Antibody variants against a PPC domain-containing protein

A lysine on an exposed strand marked this site on the target, a PPC domain-containing protein, with two glutamates just before it and two tyrosines just after. All structures and outcomes here were computed, and none was measured at the bench.

Target: MDYKRMKDILVIRVDRGEELIRNIEEVCKKENVQSGIIFGLGAVSKCIMGVFHVEEQKYYKNEMEGVFEITNLTGNVSRKDGEVYLHLHITLGDEKGNAFGGHCNEAWISATSEIFIITSEEVLDREFNSKVGLNTLKFS

Starting antibody Fv: VH: QVQLVQSGAEVKKPGASVKVSCKAFGYRFRLHDIHWVRQAPGQGLEWVGWIKPDMGIPRYAQKFQGRVTMTRDTSISTAYMELSRLRSDDTAVYYCARDDTFVKDLDKDYWGQGTMVTVSS VL: DIQMTQSPSSVSASVGDRVTIACQASQSVKNFLNWYQQRPGKAPQLLIYKASNLVSGVPSRFSGSGSGTDFTLTINSLQPEDFATYYCQQRRGGLNTFGGGTKLEIK

Predicted structure:
């Protein structure tokens, strides 16, 4: 992995064999990101994604293995209890034109991935919301 | 093989605390929720709470709110349940169980062997 | 928390009998209900999830039905290995609750 800061924008290249979420988190920690918007694309060979069911407060997860394009990676970075908090959703495309998506837990890069983070110095907090069972954005 | 291995039996006095551990083997620990369930001798099952190991988010049954703390250490694939201000009616076997979260595995459950906690004066 | 009332608390039956165990929720749990079997001295085992789905390897003589507040576990043609304690568990809203259990004893 390598990255460059361009003023308020971080540009990250995650390399073959590296895990996407952990590398984005590492950059956000090193650069002390308080809040930001994340976009990206790339290629993966393995991905763990989930769909949250509010009625059970539980993720239902799928492990995807094969040859996939990351057609969309979208999310944000915020803070929870003073620590970096990533919230990323991913959409994968296969060679047959199928699409698969969800909350991204893990993604293993098979060629390259290119990630842009538009950062802000303002703190964006999260708190646990027991009604839904997730860490939701906190505005105070 | 998926396996949950719990810490050994404990004998405690009223007012003390106990911390039970549950070490996970054979799967990606951070990807599955861990439940804690207890059973007093000769009694039924009682749900204590769960923790989501990836983010360390717990939920507790109302009965235990304020006395129980559930934590984890992802570096050693271990979940913990700590119960404070122990009373004699906290005497029970405490189980950890892995919640089934992957769509292909929804019919699978895995339980630890149980940890006997005895609270006596 | 949603309360689960399980009945009967115990039942005596013979090999070959049909047994029905009921579970009632204090409010709707939709189909978010599991059934567990517990043999003496052992951890519980999941039998049925989401009210009616049999776990792989559970004999077809077990069935679950119901939704909302009223649920039934049925065991057709009891076998010697079926004498155990049975629990329902609701899982709605991220808080779980077990029923009080039903002990199934040999007559």
């Amino acid at each position: 992995m390598d990255y460059k800061r361009m003023k308020d924008i971080l540009v990250i290249r995650v390399d073959r064999g590296e895990e996407l979420i952990r590398n984005i988190e590492e950059v956000c920690k090193k650069e002390n990101v308080q809040s930001g918007i994340i976009f990206g694309l790339g290629a993966v060979s393995k991905c763990i994604m989930g769909v949250f069911h509010v009625e059970e407060q539980k993720y239902y997860k799928n492990e995807m293995e094969g040859v996939f394009e990351i057609t969309n990676l979208t999310g944000n970075v915020s803070r929870k209890d003073g620590e970096v908090y990533l919230h990323l959703h991913i959409t994968l495309g296969d060679e047959k034109g199928n699409a698969f998506g969800g909350h991204c837990n893990e993604a293993w890069i098979s060629a390259t991935s290119e990630i842009f983070i538009i950062t802000s110095e303002e703190v964006l907090d999260r708190e646990f919301n027991s009604k839904v069972g997730l860490n939701t954005l906190k505005f105070s | 093989q998926v396996q949950l291995v719990q810490s050994g039996a404990e004998v405690k006095k009223p007012g003390a605390s106990v911390k039970v551990s549950c070490k996970a083997f054979g799967y990606r620990f951070r990807l599955h929720d861990i439940h804690w369930v207890r059973q007093a001798p000769g009694q039924g099952l009682e749900w204590v709470g769960w923790i989501k190991p990836d983010m360390g988010i717990p939920r507790y049954a109302q009965k235990f709110q304020g006395r129980v703390t559930m934590t984890r250490d992802t570096s050693i694939s271990t979940a913990y349940m700590e119960l404070s201000r122990l009373r004699s009616d906290d005497t029970a076997v405490y189980y950890c169980a892995r919640d089934d979260t992957f769509v292909k595995d929804l019919d699978k459950d895995y339980w630890g062997q149980g940890t006997m906690v005895t609270v006596s004066s | 928390d949603i309360q689960m009332t399980q009945s009967p608390s115990s039942v005596s039956a013979s090999v070959g009998d049909r047994v029905t165990i009921a579970c009632q929720a204090s409010q709707s749990v939709k189909n978010f209900l599991n059934w567990y079997q517990q043999r003496p001295g052992k951890a519980p085992q999941l039998l049925i999830y989401k009210a009616s789905n049999l776990v792989s390897g559970v004999p077809s003589r077990f069935s679950g039905s119901g939704s909302g507040t009223d649920f039934t576990l049925t065991i057709n043609s009891l076998q010697p290995e079926d004498f155990a304690t049975y629990y329902c568990q609701q899982r709605r809203g991220g808080l779980n609750t077990f029923g009080g259990g039903t002990k199934l004893e040999i007559k």

Numbering is sequential along each chain; binder residues carry VH or VL, and the others belong to the target. That lysine, Lys58, formed a salt bridge with VH Asp99, while CDR-H3 paired with the backbone of Lys61. Each design was made from the best so far, called the template.

VH R30W was predicted to leave binding about unchanged. The CDR-H1 arginine had formed a salt bridge with Glu106 but sat near the like charge of Arg22. Tryptophan lay against both and Asn105, while VH Arg28 gained a salt bridge to Glu63, so gains and losses may have cancelled.

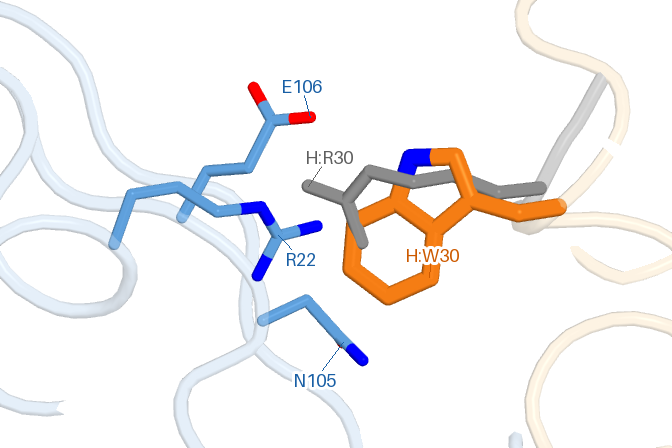
VH R30W beside Arg22, Asn105 and Glu106, with the old side chain gray, the new one orange and target residues blue. Dashes in these pictures mark polar contacts in a single prediction; the discussion ignores those that don't recur across predictions.

With VL F32Y, the expected result was essentially no change in binding. Either ring in CDR-L1 rested against target Glu55 and Glu56, and the added hydroxyl found no new partner.

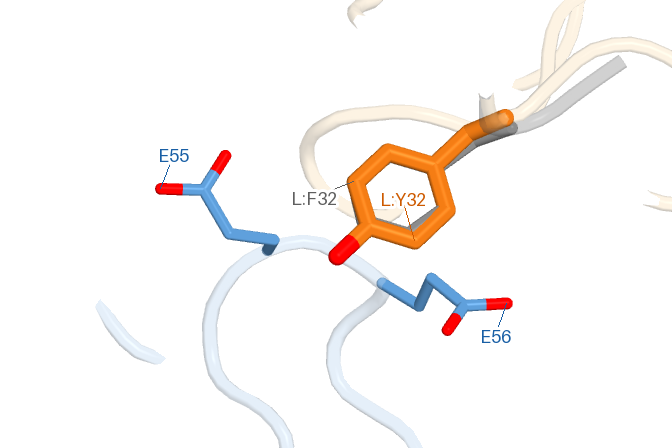
VL F32Y with target Glu55 and Glu56.

Next came VH M55E + VH D100E, modelled as tighter than the template. In CDR-H2, glutamate kept methionine's packing against Tyr85 and added hydrogen bonds to Tyr85 and Asn135. In CDR-H3, the longer acid retained the backbone hydrogen bond to Lys58. Neither replacement could be credited alone, and both were carried forward.

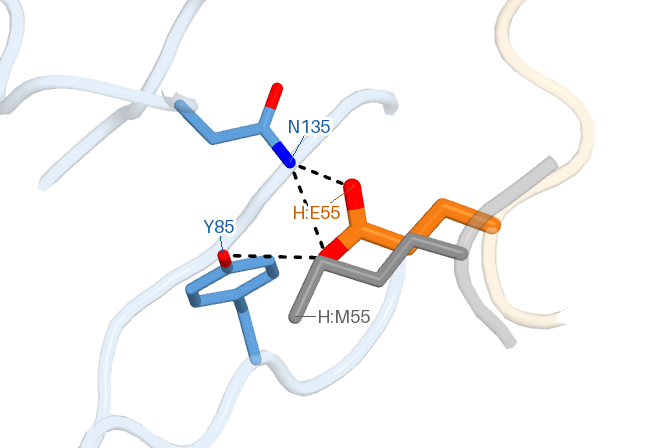
VH M55E with Tyr85 and Asn135.

After VH V103T + VL R92Y, predicted binding was much the same. Threonine, similar in shape to valine, preserved the Tyr60 packing and Lys61 backbone pairing while hydrogen bonding to Asn62. The CDR-L3 tyrosine exchanged a salt bridge with target Glu55 for packing. Neither was kept.

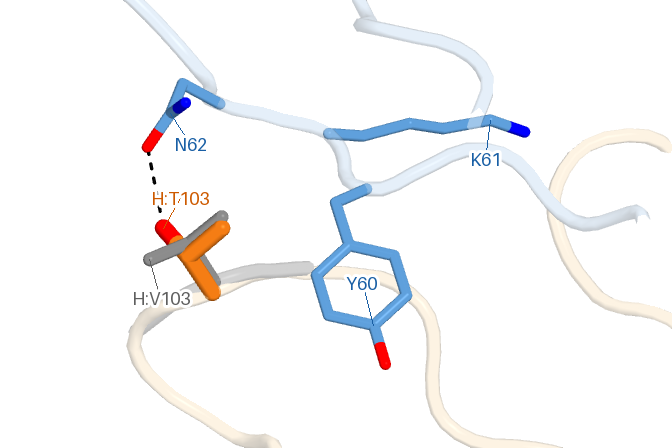
VH V103T with Tyr60, Lys61 and Asn62.

VL F32S was predicted to weaken binding. Serine still reached Glu56 but lost the ring's contact with target Glu55, suggesting that this position needed enough bulk to cover both glutamates.

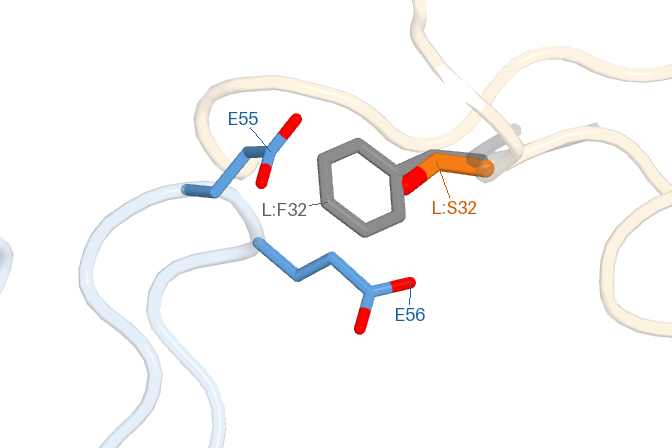
VL F32S with target Glu55 and Glu56.

With VH E100W + VL G94Y, the expected result was weaker binding. Tryptophan kept the backbone bond to Lys58 and added packing against Lys58 and Tyr60. Tyrosine settled against Gln57, which glycine had only grazed. These added contacts did not explain the loss, though either large ring may have been awkward to accommodate.

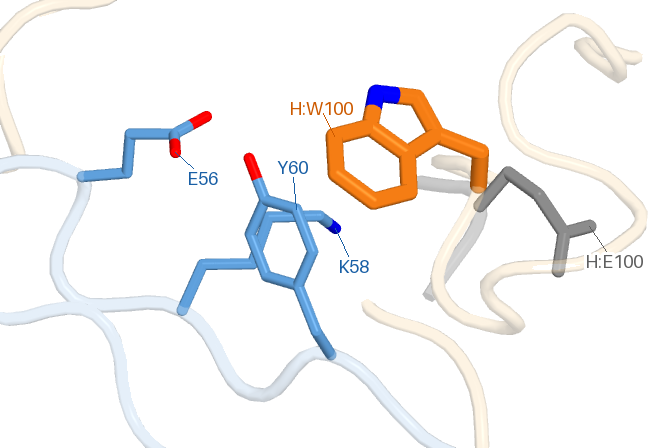
VH E100W with Glu56, Lys58 and Tyr60.

Next came VH F102T, modelled as far looser than the template. The CDR-H3 phenylalanine had lain across Ile48, Lys61 and Asn62, whereas threonine merely brushed Tyr60. VH Leu31 and VH Thr101 lost their backbone bonds to Lys61, and VH Val103 left Tyr60. New contacts from VH Arg28, VH Arg30 and VH Trp50 did not compensate. The ring probably helped seat the whole loop against the strand.

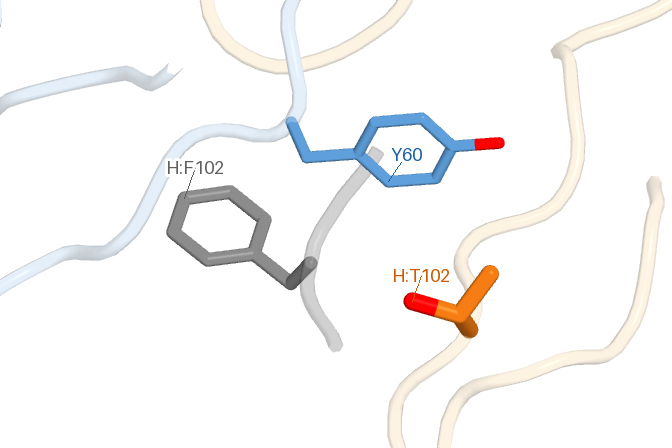
VH F102T near Tyr60, with the old binder laid onto the new pose.

After VH T101Q, predicted binding hardly moved, and threonine stayed. Both residues hydrogen bonded to the backbones of Tyr59 and Lys61. Packing shifted from Lys61 to Lys58, and VH Arg59 gained a bond to the Ser130 backbone. The preserved strand bonds seemed to matter more than side-chain shape.

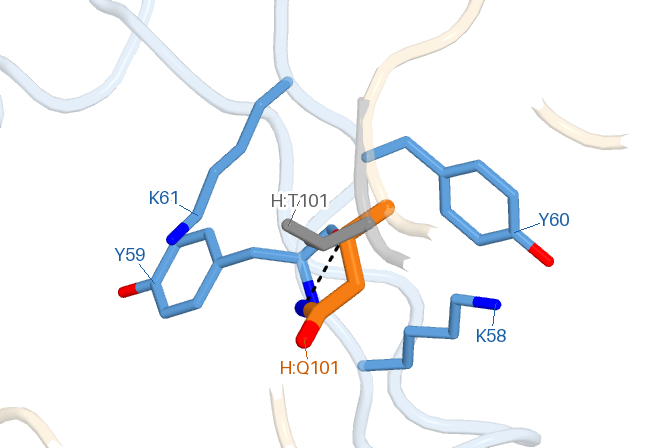
VH T101Q with Lys58, Tyr59, Tyr60 and Lys61.

VH K52Q was predicted to leave binding about unchanged. In this template the CDR-H2 lysine only skimmed Gly133, and glutamine made no lasting contact, so there was apparently little to lose.

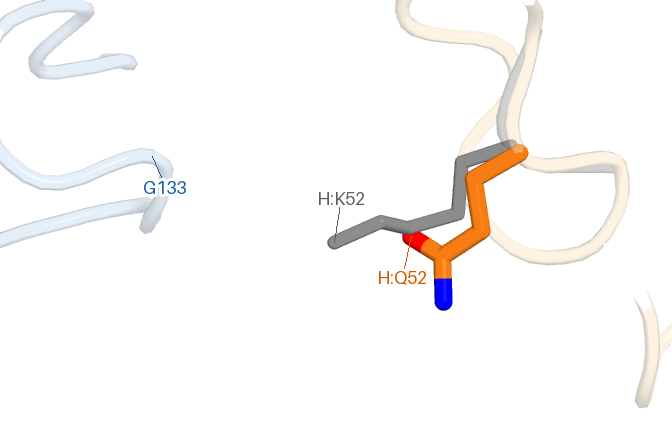
VH K52Q with Gly133.

With VH K52N + VH E55D, the expected result was no appreciable change in binding. Asparagine gave up the faint Gly133 contact. The shorter aspartate held the hydrogen bond to Asn135 but no longer engaged Tyr85, which suggested that contact was dispensable. The template stood.

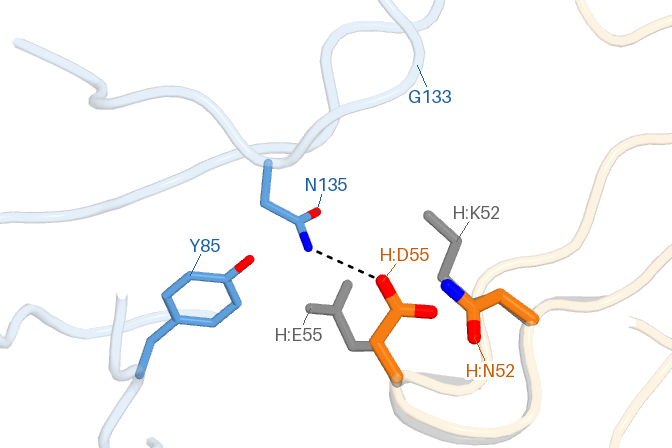
VH K52N + VH E55D with Tyr85, Gly133 and Asn135.

Next came VH E55V, modelled as indistinguishable from the template. Valine lost both hydrogen bonds and scarcely reached Tyr85 or Asn135. Glutamate stayed, but this cast doubt on those bonds as the source of the earlier gain from VH M55E + VH D100E.

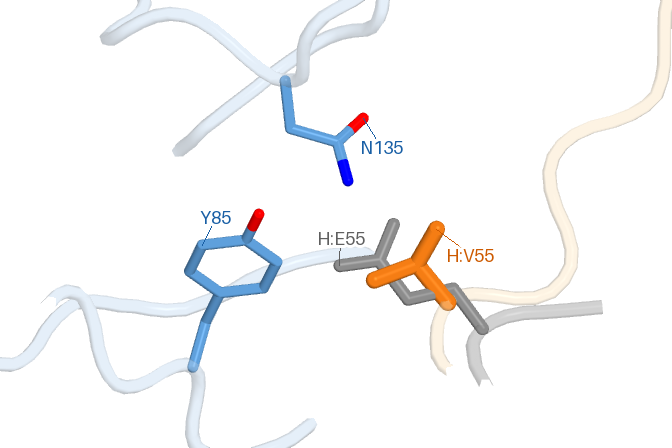
VH E55V with Tyr85 and Asn135.

After VH P58T, predicted binding improved, and this became the template. The CDR-H2 proline had made no consistent contact, and threonine only grazed Phe128. Next door, VH Arg59 gained a hydrogen bond to the Ser130 backbone, and VH Arg28 paired with Glu63. Each contact had appeared before without benefit, so neither clearly explained the gain. Removing proline's backbone constraint may have let the loop settle better.

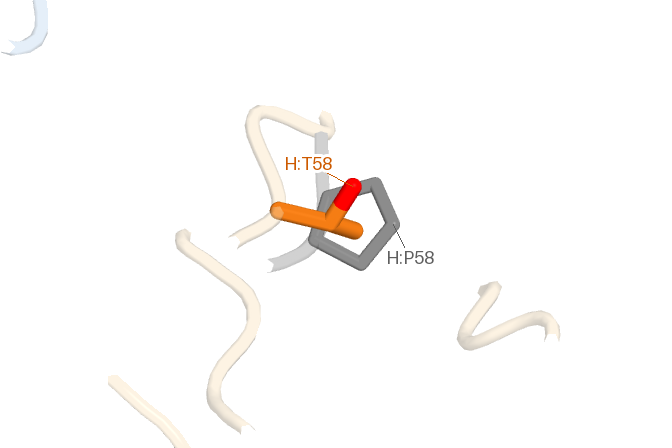
VH P58T, with no target residue close enough to be drawn.

VH E100S + VL F32I was predicted to strengthen binding. Serine kept the backbone bond to Lys58 and added a hydrogen bond to it through its hydroxyl. Isoleucine covered target Glu55 and Glu56 as phenylalanine had, so an aromatic ring seemed unnecessary. Both entered the template, with their separate contributions unresolved.

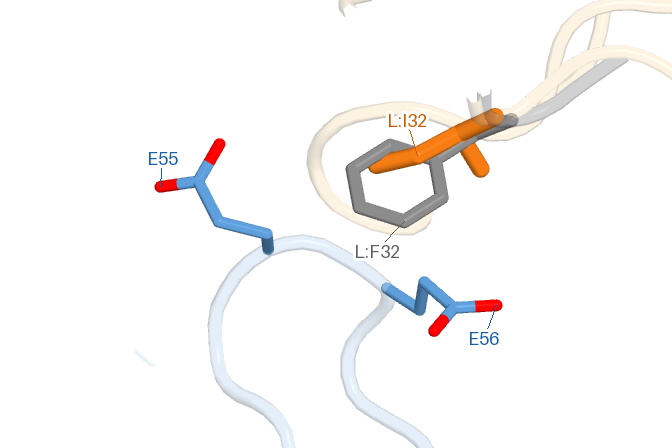
VL F32I with target Glu55 and Glu56.

With VH F102L + VL R92L, the expected result was weaker binding. The VH leucine met Lys61 and Glu63 but lost Ile48 and Asn62, while the VL leucine gave up the salt bridge to target Glu55. The bonds from the VH Ser100 hydroxyl to Lys58 and from VH Thr101 to Tyr59 also disappeared. Since that salt bridge had been lost earlier without evident cost, the missing ring was the likelier cause, though it was not isolated here.

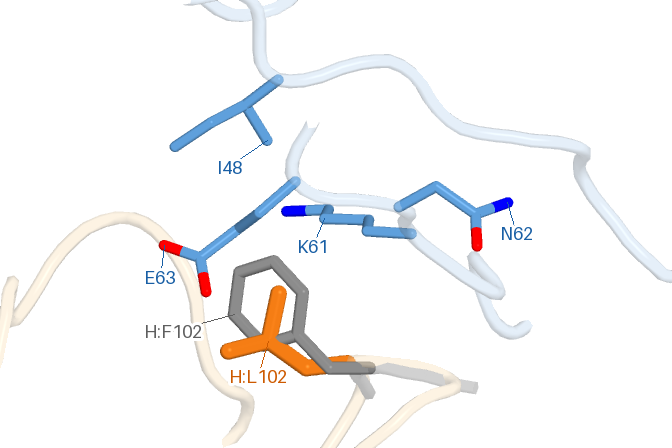
VH F102L with Ile48, Lys61, Asn62 and Glu63.

Next came VH R30F + VH L31G, modelled as looser than the template. Phenylalanine found no stable contact where arginine had held Glu106 and the Asn105 backbone. Glycine kept the backbone bond to Lys61 but lacked leucine's packing against Ile48 and Asn105. The same VH Ser100 and VH Thr101 bonds were lost again, hinting that CDR-H1 supported CDR-H3. Either replacement could have been responsible.

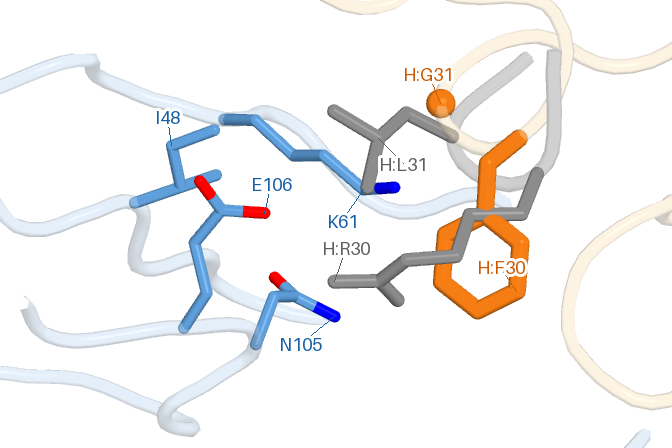
VH R30F + VH L31G with Ile48, Lys61, Asn105 and Glu106.

The best design overall carried VH M55E + VH P58T + VH D100S + VL F32I relative to the start. It was predicted to bind far better than the starting antibody, with a confidently modelled interface.

Final design: VH: QVQLVQSGAEVKKPGASVKVSCKAFGYRFRLHDIHWVRQAPGQGLEWVGWIKPDEGITRYAQKFQGRVTMTRDTSISTAYMELSRLRSDDTAVYYCARDSTFVKDLDKDYWGQGTMVTVSS VL: DIQMTQSPSSVSASVGDRVTIACQASQSVKNILNWYQQRPGKAPQLLIYKASNLVSGVPSRFSGSGSGTDFTLTINSLQPEDFATYYCQQRRGGLNTFGGGTKLEIK

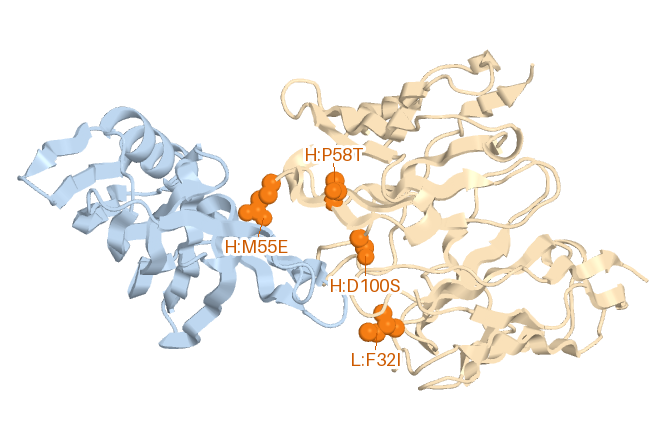
The final complex, with the target pale blue, the binder pale orange and side chains that differ from the start as orange spheres.

The predictions favored a binder that held CDR-H3 along the target strand from Lys58 to Asn62. That meant phenylalanine at VH 102, backbone pairing through VH 101 and VH 103, and, in the best design, a small polar residue at VH 100 beside VH Asp99. Around this core, they favored a sizeable hydrophobic residue at VL 32, threonine over proline at VH 58, and side chains at VH 30 and VH 31 that stayed in contact with Ile48, Asn105 and Glu106. VH 52 and VH 55 tolerated several chemistries. The predictions argued against removing the VH 102 ring, shrinking VL 32 to serine, stripping the CDR-H1 contacts, or placing large aromatics at VH 100 and VL 94 together.